# Side-chain edits in a minibinder against an Asp23/Gls24 family protein

The target is an Asp23/Gls24 family envelope stress response protein from Chloroflexota.

Target sequence: MASAYQSIGSVRVAKQVLSTIVTHSALQIPGVIGMANTSPTVAMRNQWSRLLKHDIPPQGVGLTVRENTVSADLYLIVDADVDIVSIGSAVQDEVASALEDMVGMQVQEVNIYIYDIA

Starting binder: SIEEWERQLEDAISAAKALISIYEKREEIPEDLEAKGKQPRNPKYGSLIYVIPSAEAVTNPKKRENWIRALKKLLKTLEELLKEAEAQ

In silico complex, binder last:
Amino acid sequence: MASAYQSIGSVRVAKQVLSTIVTHSALQIPGVIGMANTSPTVAMRNQWSRLLKHDIPPQGVGLTVRENTVSADLYLIVDADVDIVSIGSAVQDEVASALEDMVGMQVQEVNIYIYDIA
Amino acid sequence: SIEEWERQLEDAISAAKALISIYEKREEIPEDLEAKGKQPRNPKYGSLIYVIPSAEAVTNPKKRENWIRALKKLLKTLEELLKEAEAQ
Repeated sequence: MASAYQSIGSVRVAKQVLSTIVTHSALQIPGVIGMANTSPTVAMRNQWSRLLKHDIPPQGVGLTVRENTVSADLYLIVDADVDIVSIGSAVQDEVASALEDMVGMQVQEVNIYIYDIA
Repeated sequence: SIEEWERQLEDAISAAKALISIYEKREEIPEDLEAKGKQPRNPKYGSLIYVIPSAEAVTNPKKRENWIRALKKLLKTLEELLKEAEAQ
């Protein structure tokens, strides 16, 4: 209950750092070509953001932080010739490991959305 | 639960088959298909892998070919996972 008030200032700073760590970790996995690259204008016009019940984040990473726990939503562009399940699992493992090892946070969920296949 | 896991796999398999058929026939993507595209959860992190259907793949031949190829590989993996779940 009270953790949101205690975390607001540090959460904003941590989210910028966490987003960078998450993006870097995801991009290291072979088969991940990039993160979803939507501008605010494109995201507002994109029918897919309505179908997902929320807008796709501009850099393809959404973070929810409570106290020392984090959940991440990643929107990936992947190679057509790779196994999506294997790539998703590898990204989940790498991102969770980076957040736990580099930042010391507990990871609740790492949700993988395949935004495009190239 | 194992029953929920199997149900999620069956739903994902059905959605993958439907999406492959849509692209092969060059049909319009139904609005409710993305809800069925959820992927198996990673047991350690309890997470979903979700494929967002591409409307561009309906009309763009190169993107369509890429999507069909990736979706058929995905379907094979999902069927293997379901078989493993049923064997325990």

All structures and binding changes here are computed predictions, not laboratory measurements.

## Round 1: Tyr45 to Thr and Tyr50 to Lys

Binder loop residue Tyr45 rests against target Gln92 and Ala96. Tyr50, in the binder's second strand, pairs its backbone with target Ile112 and Ile114 and lies against Tyr113.

Should the binder carry both edits, its predicted affinity rises over the start, and this variant becomes the current lead. Thr45 only grazes target Gln108, while Lys50 keeps the pairing and the Tyr113 contact. Binder Arg41 and Leu48 gain hydrogen bonds to target Asn111 and Gln92, respectively. The strand may sit better, but neither edit can be credited alone.

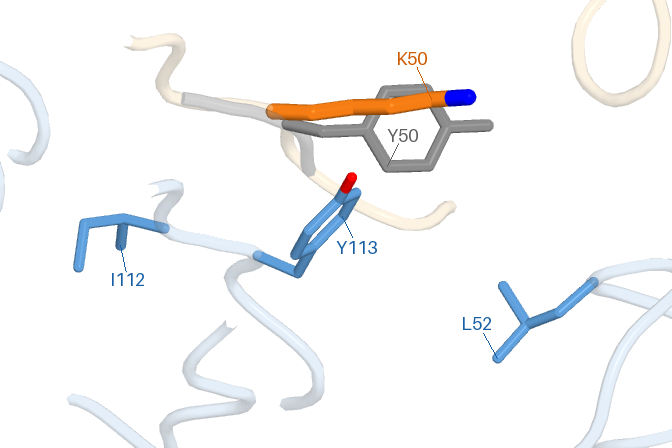
Tyr50 to Lys, with the old side chain gray, the new one orange, and target Leu52, Ile112 and Tyr113 blue. Only one of the repeated predictions is pictured each time, with dashes for its possible hydrogen bonds; a bond that most other predictions lack is treated as absent in the text.

## Round 2: Pro40 to Ile

Pro40, in the binder's first strand, has no lasting target contact.

Against the current lead, isoleucine is predicted to win on binding, and it is carried forward. Ile40 meets target Val85, although a few contacts elsewhere disappear. The gain may come from hydrophobic contact, or from replacing proline, which fits poorly in strands.

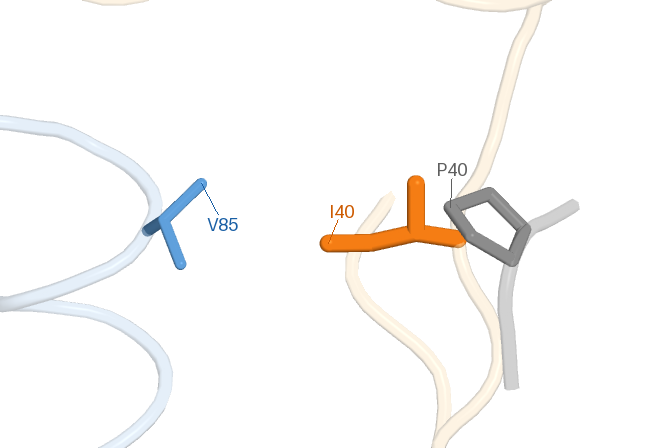
Pro40 to Ile beside target Val85.

## Round 3: Ser54 to Asp

Binder Ser54 sits in a loop without a regular target partner.

For the Asp54 variant, predicted affinity stays about level with the current lead, so serine remains. Asp54 brings a negative charge near target Asp116, which loses its hydrogen bond to binder Trp67. Any repulsion appears to cost little.

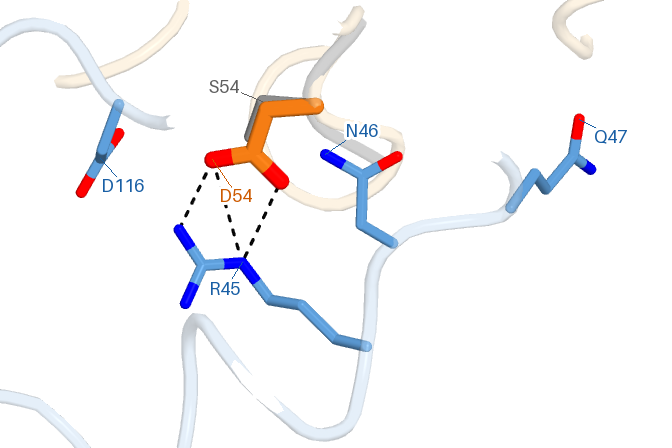
Ser54 to Asp near target Arg45, Asn46, Gln47 and Asp116.

## Round 4: Pro53 to Val

The backbone of binder loop residue Pro53 hydrogen-bonds to target Gln47.

Here's the takeaway for valine: modelled binding holds steady, and the edit is set aside. Val53 makes no persistent contact, while binder Ile52 gains one with target Ile114. The Gln47 bond seems dispensable.

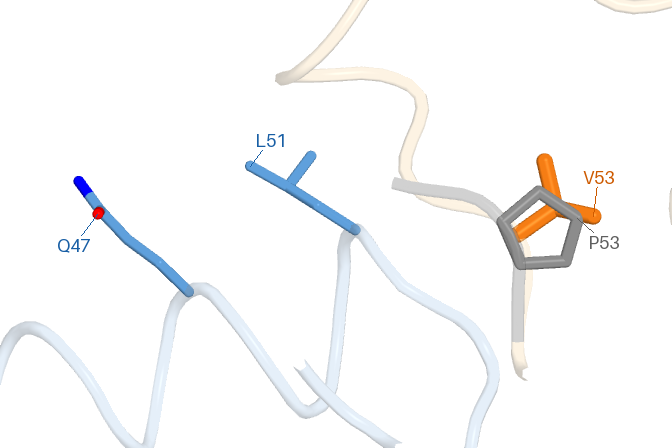
Pro53 to Val with target Gln47 and Leu51.

## Round 5: Ala70 to Tyr

Ala70, in the binder's fourth helix, nestles against target Ala80 and Ile117.

Should the binder carry tyrosine here, its predicted affinity falls sharply, so alanine stays. Tyr70 keeps both partners and reaches target Ile84, but binder Ile40 leaves target Val85 and binder Arg41 loses its salt bridge to target Glu109. The bulky, rigid ring probably shifts the binder across the site.

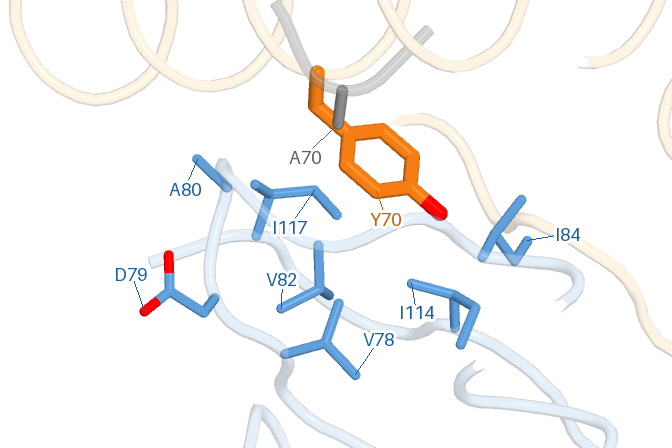
Ala70 to Tyr among target residues including Ala80, Ile84 and Ile117.

## Round 6: Ile40 to Leu

Binder Ile40 lies against Val85 on a target helix.

Against the current lead, leucine is expected to tie on binding, and isoleucine is retained. Leu40 only brushes Val85, suggesting that the earlier gain owes more to losing proline, or to general hydrophobicity, than to an exact fit.

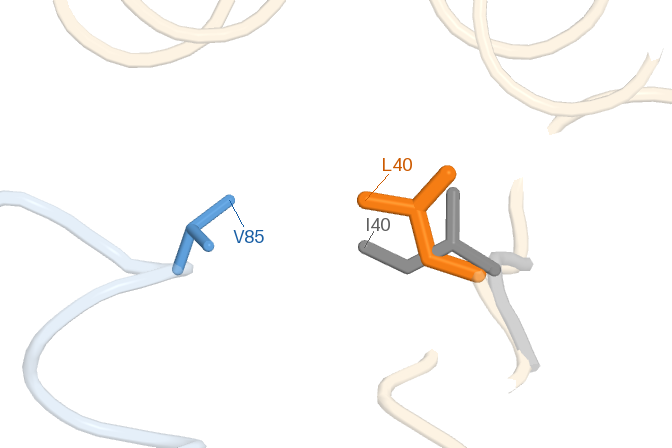
Ile40 to Leu beside target Val85.

## Round 7: Lys63 to Tyr and Leu81 to Trp

In the binder's fourth helix, Lys63 forms a salt bridge with target Asp116, and Leu81 grazes target Val85.

For this double variant, computed affinity falls relative to the current lead, and both edits are dropped. Tyr63 scarcely reaches Asp116. Trp81 settles against Val85, which loses contact with binder Ile40. The missing charge pair or crowding by tryptophan could be responsible; the two are not separated.

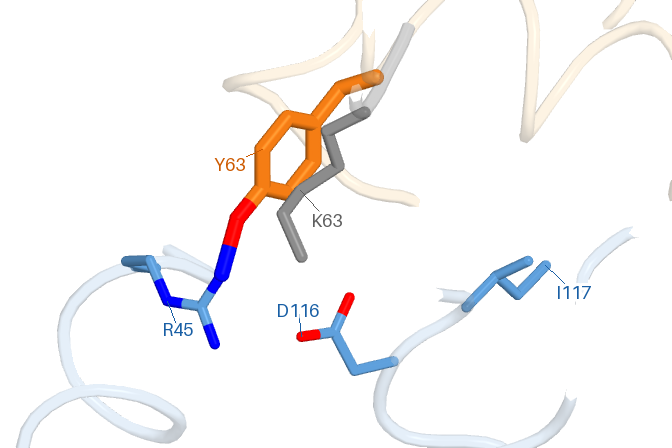
Lys63 to Tyr with target Arg45, Asp116 and Ile117.

## Round 8: Lys38 to Val

Lys38, in the binder's first strand, does not consistently touch the target.

The takeaway for valine is that predicted binding improves, and the edit joins the current lead. Val38 has no steady partner either, so contacts do not explain the gain. Valine's preference for strands may help support the fold.

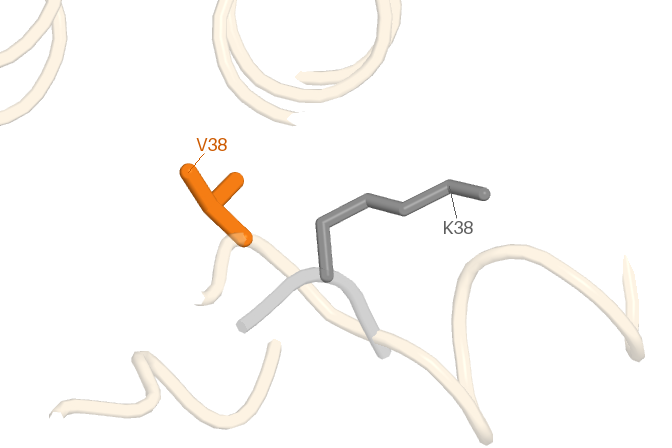
Lys38 to Val, with no target residue close enough to draw.

## Round 9: Thr77 to Ile

Binder Thr77, in the fourth helix, touches target Asp83 and Val85 and hydrogen-bonds to the former.

Should the binder carry isoleucine, its expected affinity holds steady, so threonine remains. Ile77 touches both partners without the hydrogen bond. A new bond from binder Lys73 to the target Asp81 backbone may compensate.

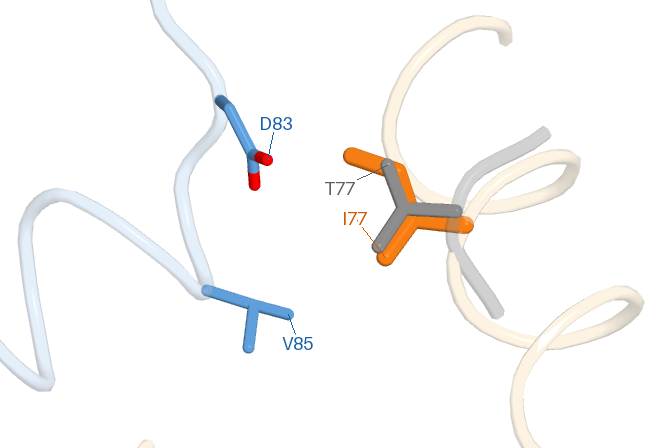
Thr77 to Ile with target Asp83 and Val85.

## Round 10: Trp67 to Tyr

On the same binder helix, Trp67 covers target Asp116 and Ile117 and hydrogen-bonds to Asp116.

Against the current lead, tyrosine likely ties on predicted binding and is not adopted. Tyr67 retains only Ile117, which binder Asn66 now also touches. Contact with Asp116 from this position appears optional.

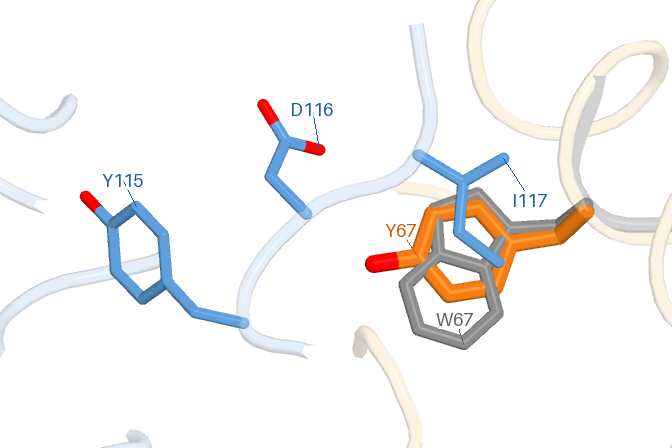
Trp67 to Tyr near target Tyr115, Asp116 and Ile117.

## Round 11: Ile49 to Ser

Ile49, in the binder's second strand, fits against Gly88 and Gln92 of the target helix.

For the Ser49 variant, predicted affinity drops below the current lead, so isoleucine stays. Serine hydrogen-bonds to Gln92 but loses the packing, and binder Leu74 parts from target Ile84. Glycine leaves a hollow on a helix surface, which a small polar side chain probably cannot fill.

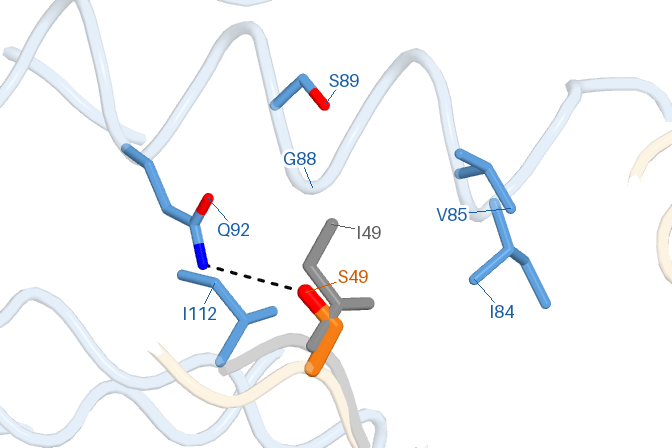
Ile49 to Ser among target residues including Ile84, Gly88 and Gln92.

## Round 12: Gly46 to His and Ala70 to Gln

Binder Gly46, in the second strand, skims target Glu109, while binder Ala70 meets target Ala80 and Ile117.

Here's the takeaway for this pair: computed binding holds steady, and neither edit is kept. His46 grazes target Glu109 and Asn111. Gln70 keeps alanine's partners, adds target Ile84, and hydrogen-bonds to the target backbone at Asp79, Ala80 and Val82. Unless histidine masks a cost, position 70 seems to accommodate a flexible polar side chain better than tyrosine's ring.

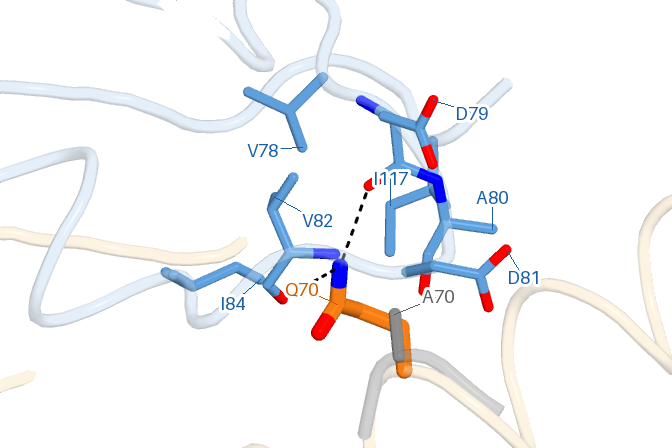
Ala70 to Gln among target residues including Asp79, Ala80, Val82 and Ile117.

## Round 13: Gly46 to Tyr and Trp67 to Arg

Binder Gly46 lies just within reach of target Glu109, and binder Trp67 engages target Asp116 and Ile117.

Should the binder carry both edits, its modelled affinity stays about the same, leaving the current lead in place. Tyr46 leans on Glu109. Arg67 keeps Ile117 and hydrogen-bonds to the target Tyr115 backbone. Tryptophan, tyrosine and arginine all reach Ile117, which may explain the tolerance at position 67.

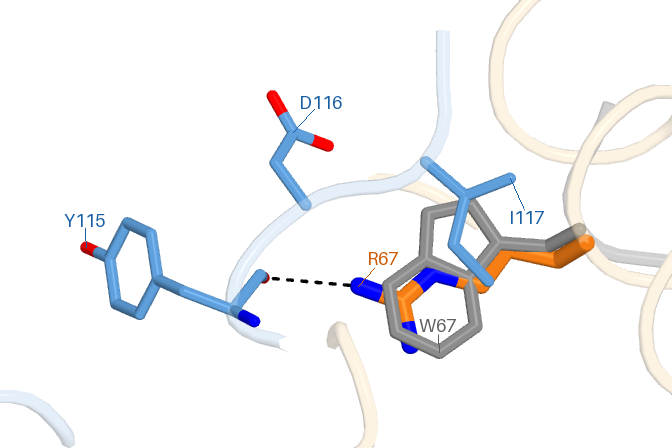
Trp67 to Arg near target Tyr115, Asp116 and Ile117.

## Round 14: Arg69 to His

Binder Arg69, in the fourth helix, forms a salt bridge with target loop residue Asp81.

Against the current lead, histidine is predicted to tie on binding, and arginine remains. His69 touches target Ala80 and Asp81 and hydrogen-bonds to the latter, plausibly making up for the salt bridge.

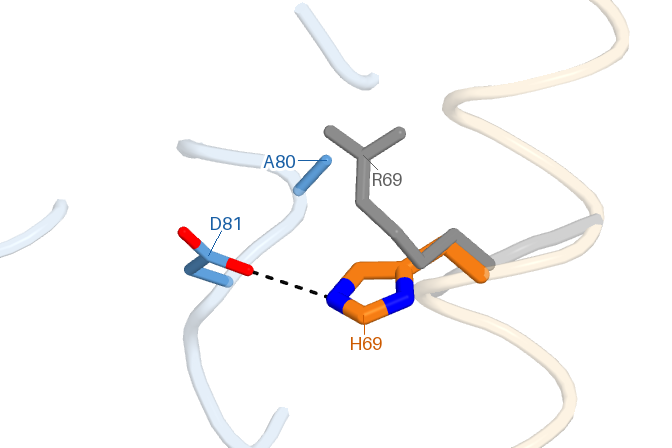
Arg69 to His with target Ala80 and Asp81.

## Round 15: Asn42 to Thr and Ser47 to Arg

Asn42, in the binder's first strand, brushes target Gln92. Ser47, in the second, hydrogen-bonds to the target Val110 backbone.

For this double variant, expected affinity stays level with the current lead, and neither edit is retained. Thr42 grazes target Ser89, while Arg47 lies along Gln92 and Val110. That packing may offset the lost hydrogen bond.

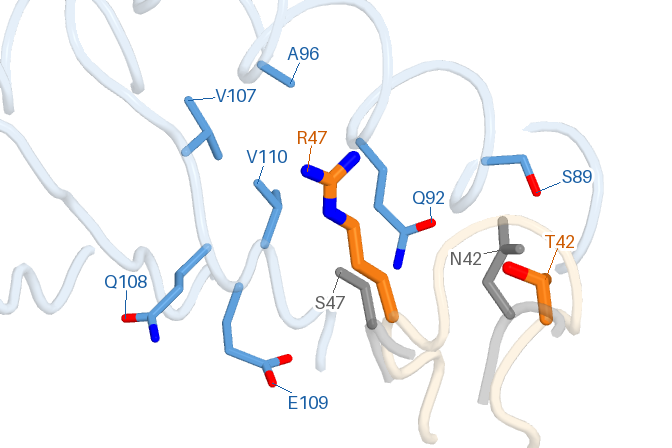
Ser47 to Arg and Asn42 to Thr near target residues including Ser89, Gln92 and Val110.

## Round 16: Arg41 to Lys

Binder Arg41, in the first strand, pairs its charge with target Glu109.

The takeaway for lysine is that predicted binding holds steady, so arginine stays. Lys41 finds no stable target partner, suggesting that this salt bridge contributes little by itself.

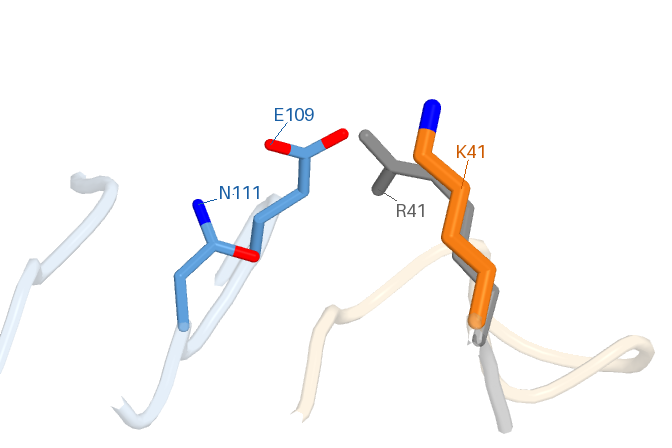
Arg41 to Lys with target Glu109 and Asn111.

## Round 17: Leu48 to Lys

Binder Leu48, in the second strand, hydrogen-bonds through its backbone to target Gln92, Asn111 and Ile112, and rests on Asn111 and Tyr113.

Should the binder carry lysine, its predicted affinity is little changed, and leucine remains. Lys48 preserves all these contacts and adds a hydrogen bond to Tyr113. Its long aliphatic stem probably stands in for leucine.

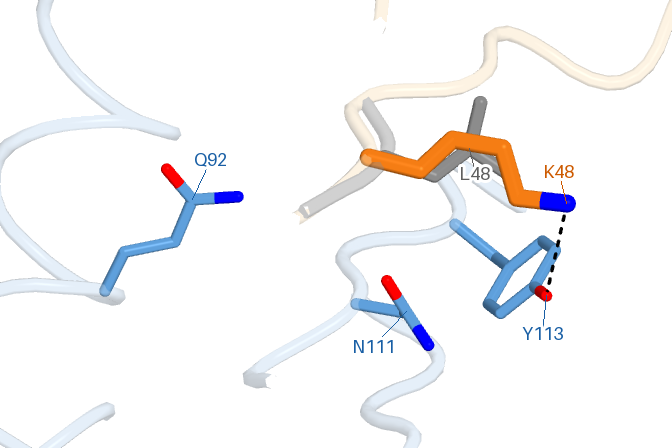
Leu48 to Lys with target Gln92, Asn111 and Tyr113.

## The best design and what the target wants

The best design is the lead from round 8, combining Lys38 to Val, Pro40 to Ile, Tyr45 to Thr and Tyr50 to Lys. Its predicted binding is far better than that of the start.

Final binder: SIEEWERQLEDAISAAKALISIYEKREEIPEDLEAKGVQIRNPKTGSLIKVIPSAEAVTNPKKRENWIRALKKLLKTLEELLKEAEAQ

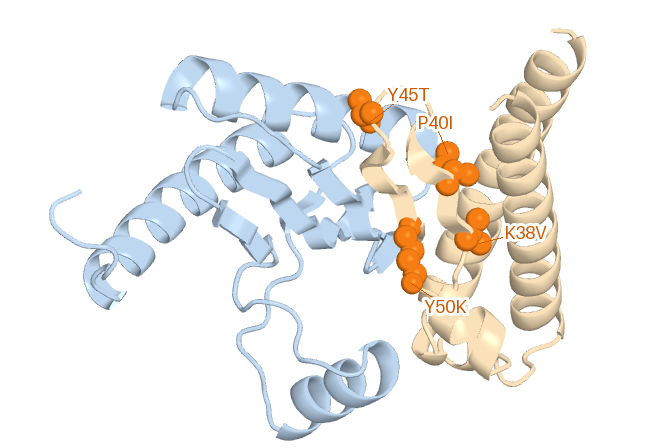
The final complex, with the target pale blue, the binder pale orange, and side chains that differ from the start as orange spheres.

The predictions favor a binder whose residues 48, 50 and 52 pair their backbone with the target strand at Ile112 and Ile114. Long side chains suit this stretch over target Tyr113: leucine or lysine at 48, and lysine at 50, tested together with Thr45. Binder position 49 favors hydrophobic bulk against target Gly88. In the binder's first strand, valine is favored over lysine at 38, and isoleucine or leucine over proline at 40.

The binder's fourth helix supplies the other half of the interface. The predictions favor alanine at 70, or possibly glutamine, and a side chain at 67 large enough to reach target Ile117. Arginine or histidine serves at 69, and threonine or isoleucine at 77.

The predictions argue most strongly against tyrosine at binder position 70, and also against serine at 49 and the combination of Tyr63 with Trp81. Extra hydrogen bonds do not reliably improve predicted binding.